The starting design was a 126-residue nanobody directed at the abortive phage resistance protein AbiGi, an antitoxin from Gammaproteobacteria.

Target sequence: MPAKSHTLFHFTRSSGTLKSILKNGFWPRYCLEDIKWIEDEDNEFVAYPMVCFCDIPLSRVEEHVGFYGEFGLGLTKEWALKNGMTPVHYISQTSELPKSYNTLVDLLGESDKKDQGWEVLRFMLAHTKPLEGRMSVSGELINKEFHQESEWRYIARNENIHDTIVGNDYKTQEFIEGRNNETKRFCMLKFLPSDIKYIFVRNDSDIPEIIKFIQSELGGYPLNDVLLLISRVTSLESIRNDV

Starting nanobody: EVQLLESGGGLVQAGDSLRLSCAASGRILNIYAMGWFRQAPGKEREFVAAIRLGSGSTYYADSVKGRFTISRDNAKNTVYLQMNSLKPEDTAIYYCAARSLGIRLKLSEEKGYNYWGQGTQVTVSS

A model of the two together, with the target as the first chain:
């Protein structure tokens, strides 16, 4: 059988966040993206409301948990496709693609349909990253090779939310949380128990807590679906011992 | 589907001050910057000033630096242009403009603006 991934992984740092996802779905939050690759003179970053997933084989999950957290979910690609999710388009900053985007912006600027065109462009740009760039982690900038993440992305769009936060607005906590509360209200990304292929916790000692949570909060689903979901709980402690 | 309404234009003497206002309404969630352009009789429309609505960063044409100040009130979705030390050369129709493209094109570039007001006349007599 080919060694091809059919699962997208989402990691988080706490059991509390994992429980919230299991109960409520994924919360699209505004995430900073380095935009230097498109030659913006005044902006270094923008933020898009998104949920991100890694397209990696199960054998490589350990490589990612140090950065993203030791709790997580693996969901089916069928679920992702049903929700309009797609791989990120990674581009070389030295290729003709940045120049092609600039040309498209110029052509749209001459169009009587530029309003519609720029809405489309913002959506396309929200799915595009350079091969490497800067990201903000706890207020500090680090350099990262983005294409090694094999990212799939859900970009939230709704008439009641802002599709982008420009640069300096991202720096104020109250502003960011206000925008995130709008996406929480209008844009939660839902799934069923059958969409989940894996549930990761840090240690074996975390497993009973998560199982009890599933039984108490997801017990309204058919029993076999709940039992299968429980069977997908494993610890990274156990995985590390076998790899 | 964004509407821009300018106000505050008029006739003044050289050396006077005026304050222009531009209120934005409609589907304004994705407006990232607003600015002012002006067009004198027989001339092409030119950039005056712009402000990024999030950061408050401001940009001015060289011909107005030190005399004009752009500001914003995000609660009212309004930008203001305070014009001090007016000269006859400032006589023009002043247009408010807004843009939904926040991450590309200089704020001085007219083609980056996708919403325009009808304009307000400013006349500065000598």

Residues are numbered sequentially along each chain, not by an antibody scheme. All structures and binding changes described here were predicted by computation, not observed experimentally.

The nanobody sat on a largely helical surface. Its CDR3 made most of the contacts, reaching from target I35 and I38 across V105 to K114, D115 and W118. CDR1 lay against target N160, H162, D163 and V166, while CDR2 touched target D42, N168 and D169. Each round mutated the best design so far and was compared with it.

## Round 1: I103K+K111Y

The I103K+K111Y variant showed greatly reduced predicted binding and could not be placed reliably on the target. Binder I103 had rested against target I35 and I38, while binder K111 touched target G109 and hydrogen-bonded through its backbone to target K114. A charge among hydrophobic side chains was plausibly costly, but the two mutations could not be separated.

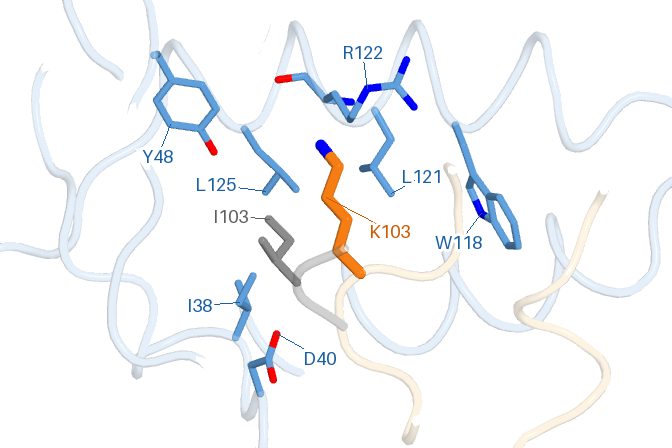
I103K laid onto the earlier pose near target I38, L121 and L125, with the old side chain gray, the new one orange and target residues blue. Here and below, any dashes link polar atoms that lie close in one sampled model; the text goes by what most predictions agree on, which may be fewer bonds.

## Round 2: K111L+N114W

Predicted affinity fell sharply after K111L+N114W, leaving no dependable pose. Binder N114 had lain against target K114 and W118 and hydrogen-bonded to target D115. Tryptophan may have been too bulky to preserve that arrangement, although losing the binder's lysine could also have mattered.

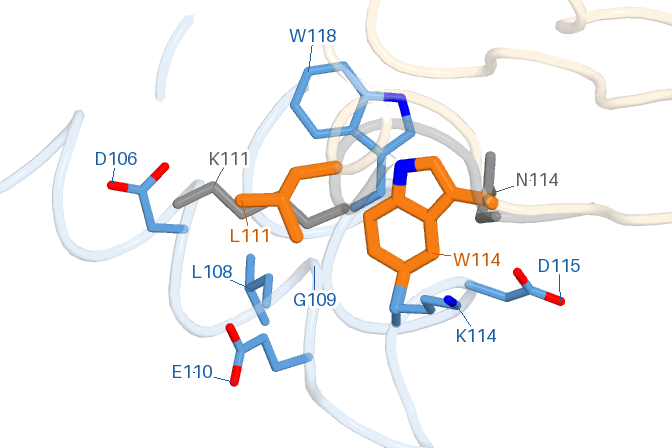
K111L+N114W near target G109, K114, D115 and W118.

## Round 3: L29Y+Y32L

L29Y+Y32L likely made the nanobody a looser binder, and its placement was uncertain. In CDR1, L29 had contacted target N160 and H162, and Y32 had covered target V166. The pair moved an aromatic ring from one site to the other, and either change could have been responsible.

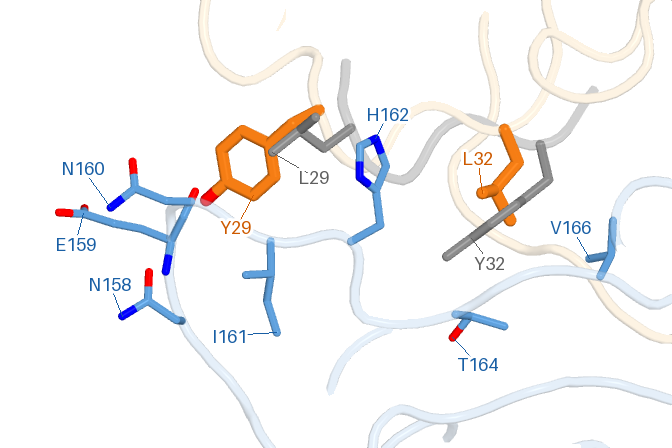
L29Y+Y32L near target N160, H162 and V166.

## Round 4: N114H+Y115H

The predicted outcome of N114H+Y115H was a loss of binding, again without a trustworthy pose. Both original binder residues had hydrogen-bonded to target D115. Histidine can donate such bonds, but its ring may not have matched the reach of the amide or the phenol. The starting design remained the best so far.

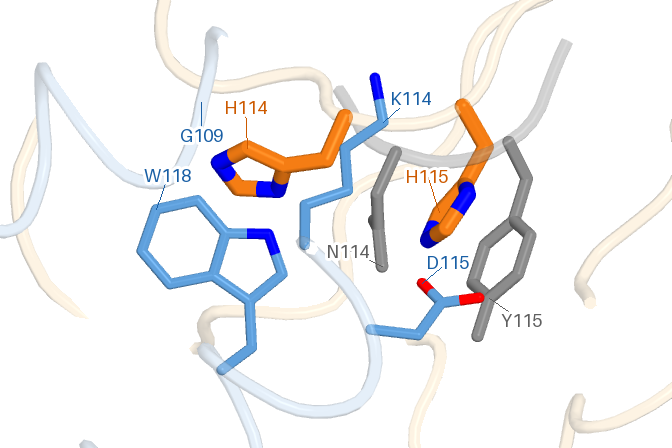
N114H+Y115H near target K114, D115 and W118.

## Round 5: G102F

Modelled binding of the G102F variant was stronger than that of the starting design. The binder's glycine had offered only a backbone hydrogen bond to target N43. Phenylalanine instead nestled against target I35, V46, R122 and L125, apparently filling a mostly hydrophobic pocket. Binder I103 traded target I35 for V105 and L125, and binder K106 lost its salt bridge to target E41. G102F was carried forward.

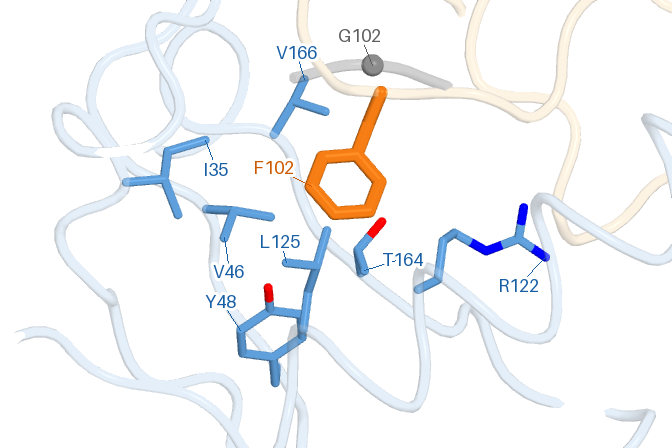
G102F among target I35, V46, R122 and L125.

## Round 6: Y32L+G112W

Y32L+G112W was predicted to be affinity-enhancing. Binder L32 kept the contact with target V166. Whereas binder G112 had only grazed target W118, tryptophan spread across target V105, D106, G109 and W118. The pose shifted, and binder R104 gained hydrogen bonds to target N102. The broad indole surface was a plausible source of the gain, though neither mutation was tested alone. Both were kept.

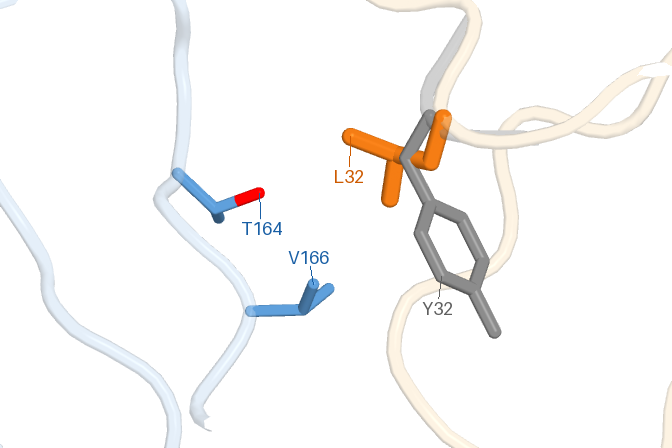
Y32L beside target T164 and V166.

## Round 7: R104E

The R104E variant showed far weaker predicted binding, with no reliable placement. The binder's arginine had hydrogen-bonded to the side chain and backbone of target N102, leaned on target V105 and formed a salt bridge with target D106. Glutamate could not donate those bonds and would probably be repelled by the aspartate.

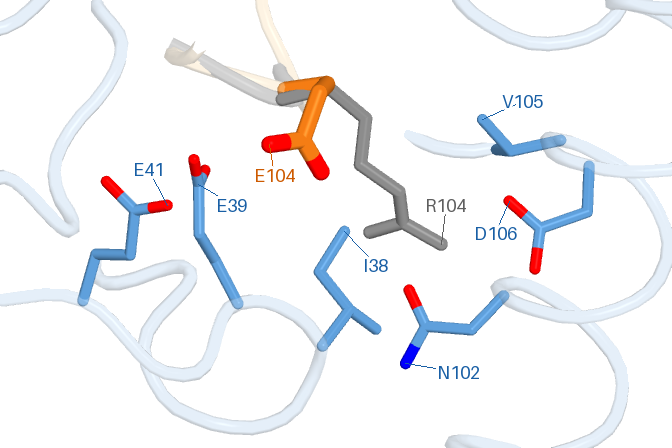
R104E near target N102, V105 and D106.

## Round 8: L32R+S55E

Computed affinity decreased following L32R+S55E. Binder R32 gave up target V166 for a salt bridge to target D163 and a hydrogen bond to target T164. In CDR2, E55 kept the backbone bond to target D169 but replaced serine's other hydrogen bond with a nearby like charge. Repulsion, lost hydrophobic contact or both seem to have outweighed the new polar interactions.

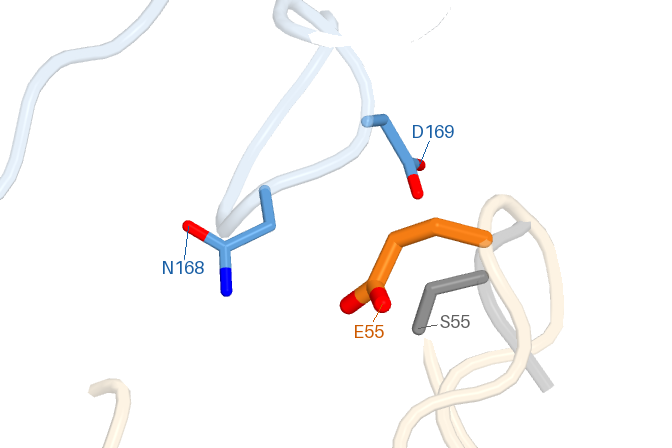
S55E beside target N168 and D169.

## Round 9: W112L+N114Y

W112L+N114Y likely made the nanobody a much looser binder. Binder L112 still reached target V105 and W118, but no longer D106 or G109. Binder Y114 lost both the hydrogen bond to target D115 and the contact with target W118. Elsewhere, binder K111 lost a salt bridge to target E110, and binder E109 approached the like-charged target D106. The cost may have been spread over several of these changes.

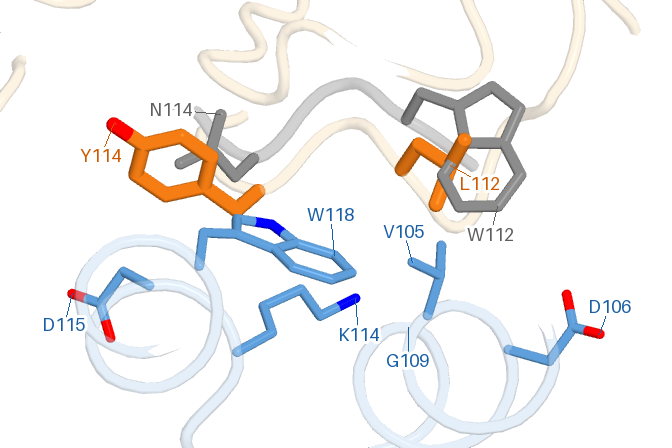
W112L+N114Y near target V105, D106, D115 and W118.

## Round 10: F102M+I103W

The expected result of F102M+I103W was a loss of binding. Binder M102 touched target V46, Y48 and R122 and regained the backbone bond to target N43, but left I35 and L125. Binder W103 exchanged target I38 for D40, L121 and L125 while retaining V105. Extra bulk there evidently did not help enough, perhaps because methionine filled the neighboring pocket less well.

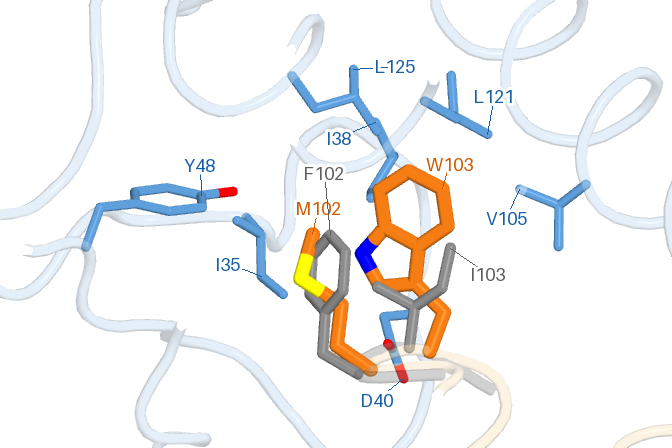
F102M+I103W near target I35, D40, L121 and L125.

## Round 11: S55H+F102L

Predicted binding of S55H+F102L was weaker than that of the best design so far. Binder H55 touched target N168 but lost serine's hydrogen bonds to target D169. Binder L102 retained only target V46 from the pocket that phenylalanine had occupied. As in round 10, this suggested a preference for the ring, though a second mutation again clouded the comparison.

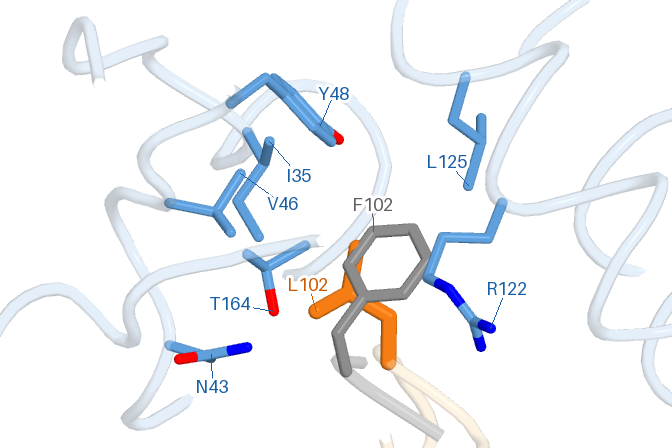
F102L near target I35, V46, R122 and L125.

## Round 12: G54R+I103N

G54R+I103N was predicted to be strongly affinity-reducing, and its pose was unresolved. Binder G54 had just brushed target D169 and F175, while binder I103 lay against target I38 and V105. Arginine might have crowded the first site, and asparagine might have been too polar for the second.

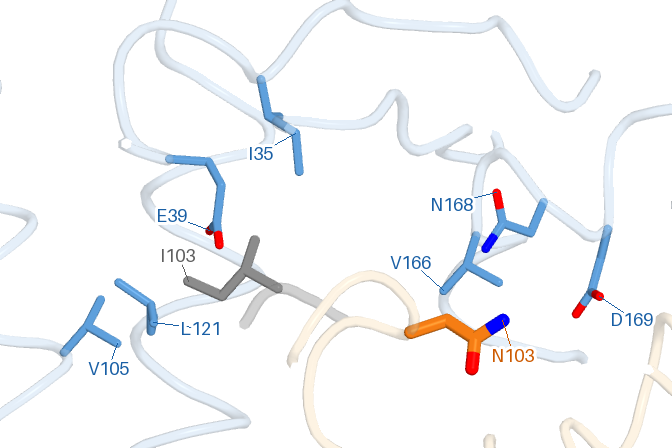
I103N laid onto the earlier pose, with target I35, V105 and L121.

## Round 13: L29Y+I103Y

The L29Y+I103Y variant showed a large drop in modelled binding and lacked a credible pose. Binder L29 had fitted against target N160, I161 and H162, and binder I103 against target I38 and V105. Tyrosine may have been too large at either site. L29Y had also accompanied a loss in round 3, but was never isolated.

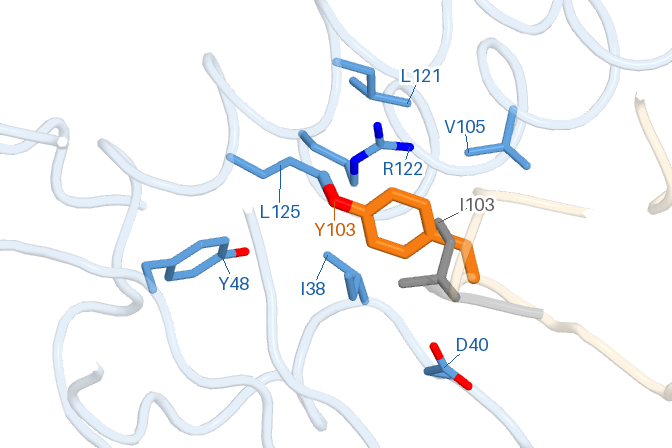
I103Y near target I38, D40, V105 and L121.

## Round 14: N30Q+I103L

Predicted affinity increased following N30Q+I103L. Binder N30 had hydrogen-bonded to the side chain and backbone of target D163, which glutamine scarcely touched. Binder L103 lay against target D40, in place of isoleucine's contacts with I38 and V105. These contacts did not explain the gain. Both mutations were carried forward.

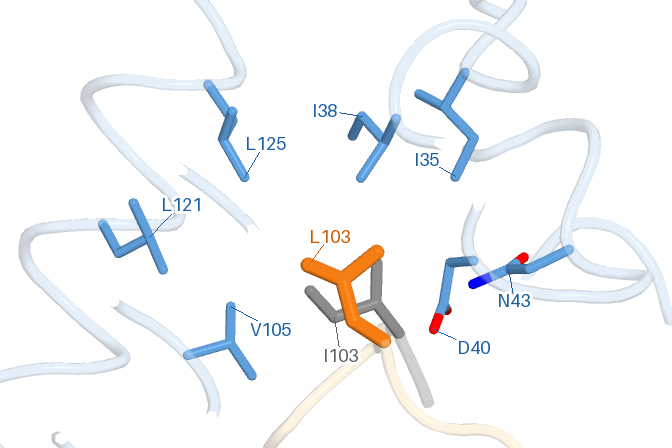
I103L near target I38, D40 and V105.

## Round 15: L32D

L32D likely made the nanobody a looser binder. Aspartate still touched target V166, and binder L29 and Q30 gained hydrogen bonds to the target backbone at I161, H162 and D163. These probably failed to repay the cost of placing a charge against valine, consistent with the loss seen when arginine occupied this position.

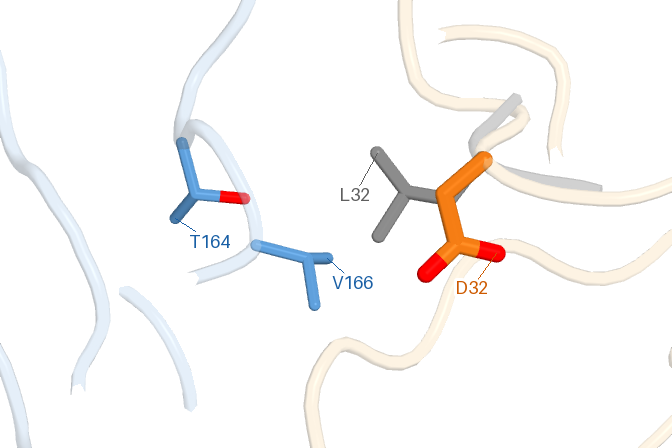
L32D beside target T164 and V166.

## Round 16: L101H+R104W

The computed outcome of L101H+R104W was a large loss of binding, with no convincing pose. Binder L101 had rested on target W118. Binder R104 had formed salt bridges with target D40 and D106 and hydrogen bonds with target N102, a network that tryptophan could hardly reproduce. This agreed with round 7, although the more polar histidine may have contributed.

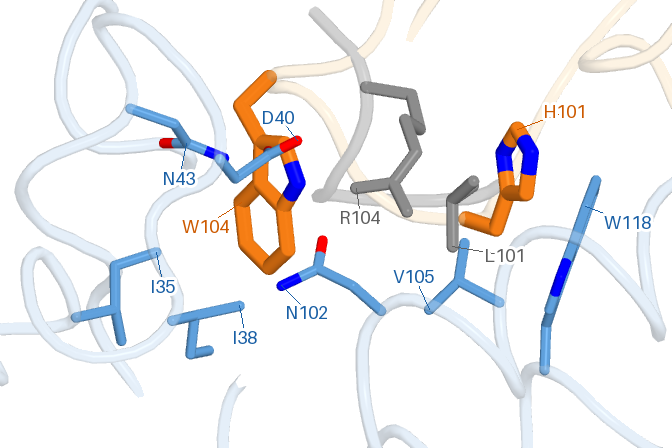
L101H+R104W laid onto the earlier pose near target D40, N102, V105 and W118.

## The final design

The best design overall came from round 14 and carried N30Q+Y32L+G102F+I103L+G112W. It was predicted to bind far better than the start, with a confidently modelled interface.

Final nanobody: EVQLLESGGGLVQAGDSLRLSCAASGRILQILAMGWFRQAPGKEREFVAAIRLGSGSTYYADSVKGRFTISRDNAKNTVYLQMNSLKPEDTAIYYCAARSLFLRLKLSEEKWYNYWGQGTQVTVSS

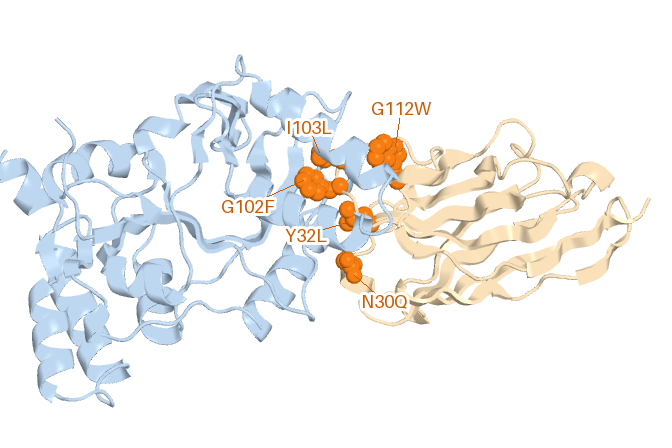
The final complex, with the target pale blue, the binder pale orange and side chains that differ from the start as orange spheres.

The clearest predicted preferences came from single mutations. They favored phenylalanine at binder position 102, in the pocket of target I35, V46, R122 and L125; arginine at 104, facing target D40, N102 and D106; and leucine over aspartate at 32, against target V166.

Paired mutations gave less certain guidance. The predictions favored a broad tryptophan at binder position 112 over target V105 and W118, and an aliphatic residue at 103. They also favored keeping binder N114 and Y115 as hydrogen-bond partners for target D115, S55 for target D169, K111 near target E110, and leucines at 29 and 101. They argued against acids facing the target's aspartates, charges against its hydrophobic patches, smaller replacements for binder F102 or W112, and aromatic rings at binder positions 29, 103, 104 and 114.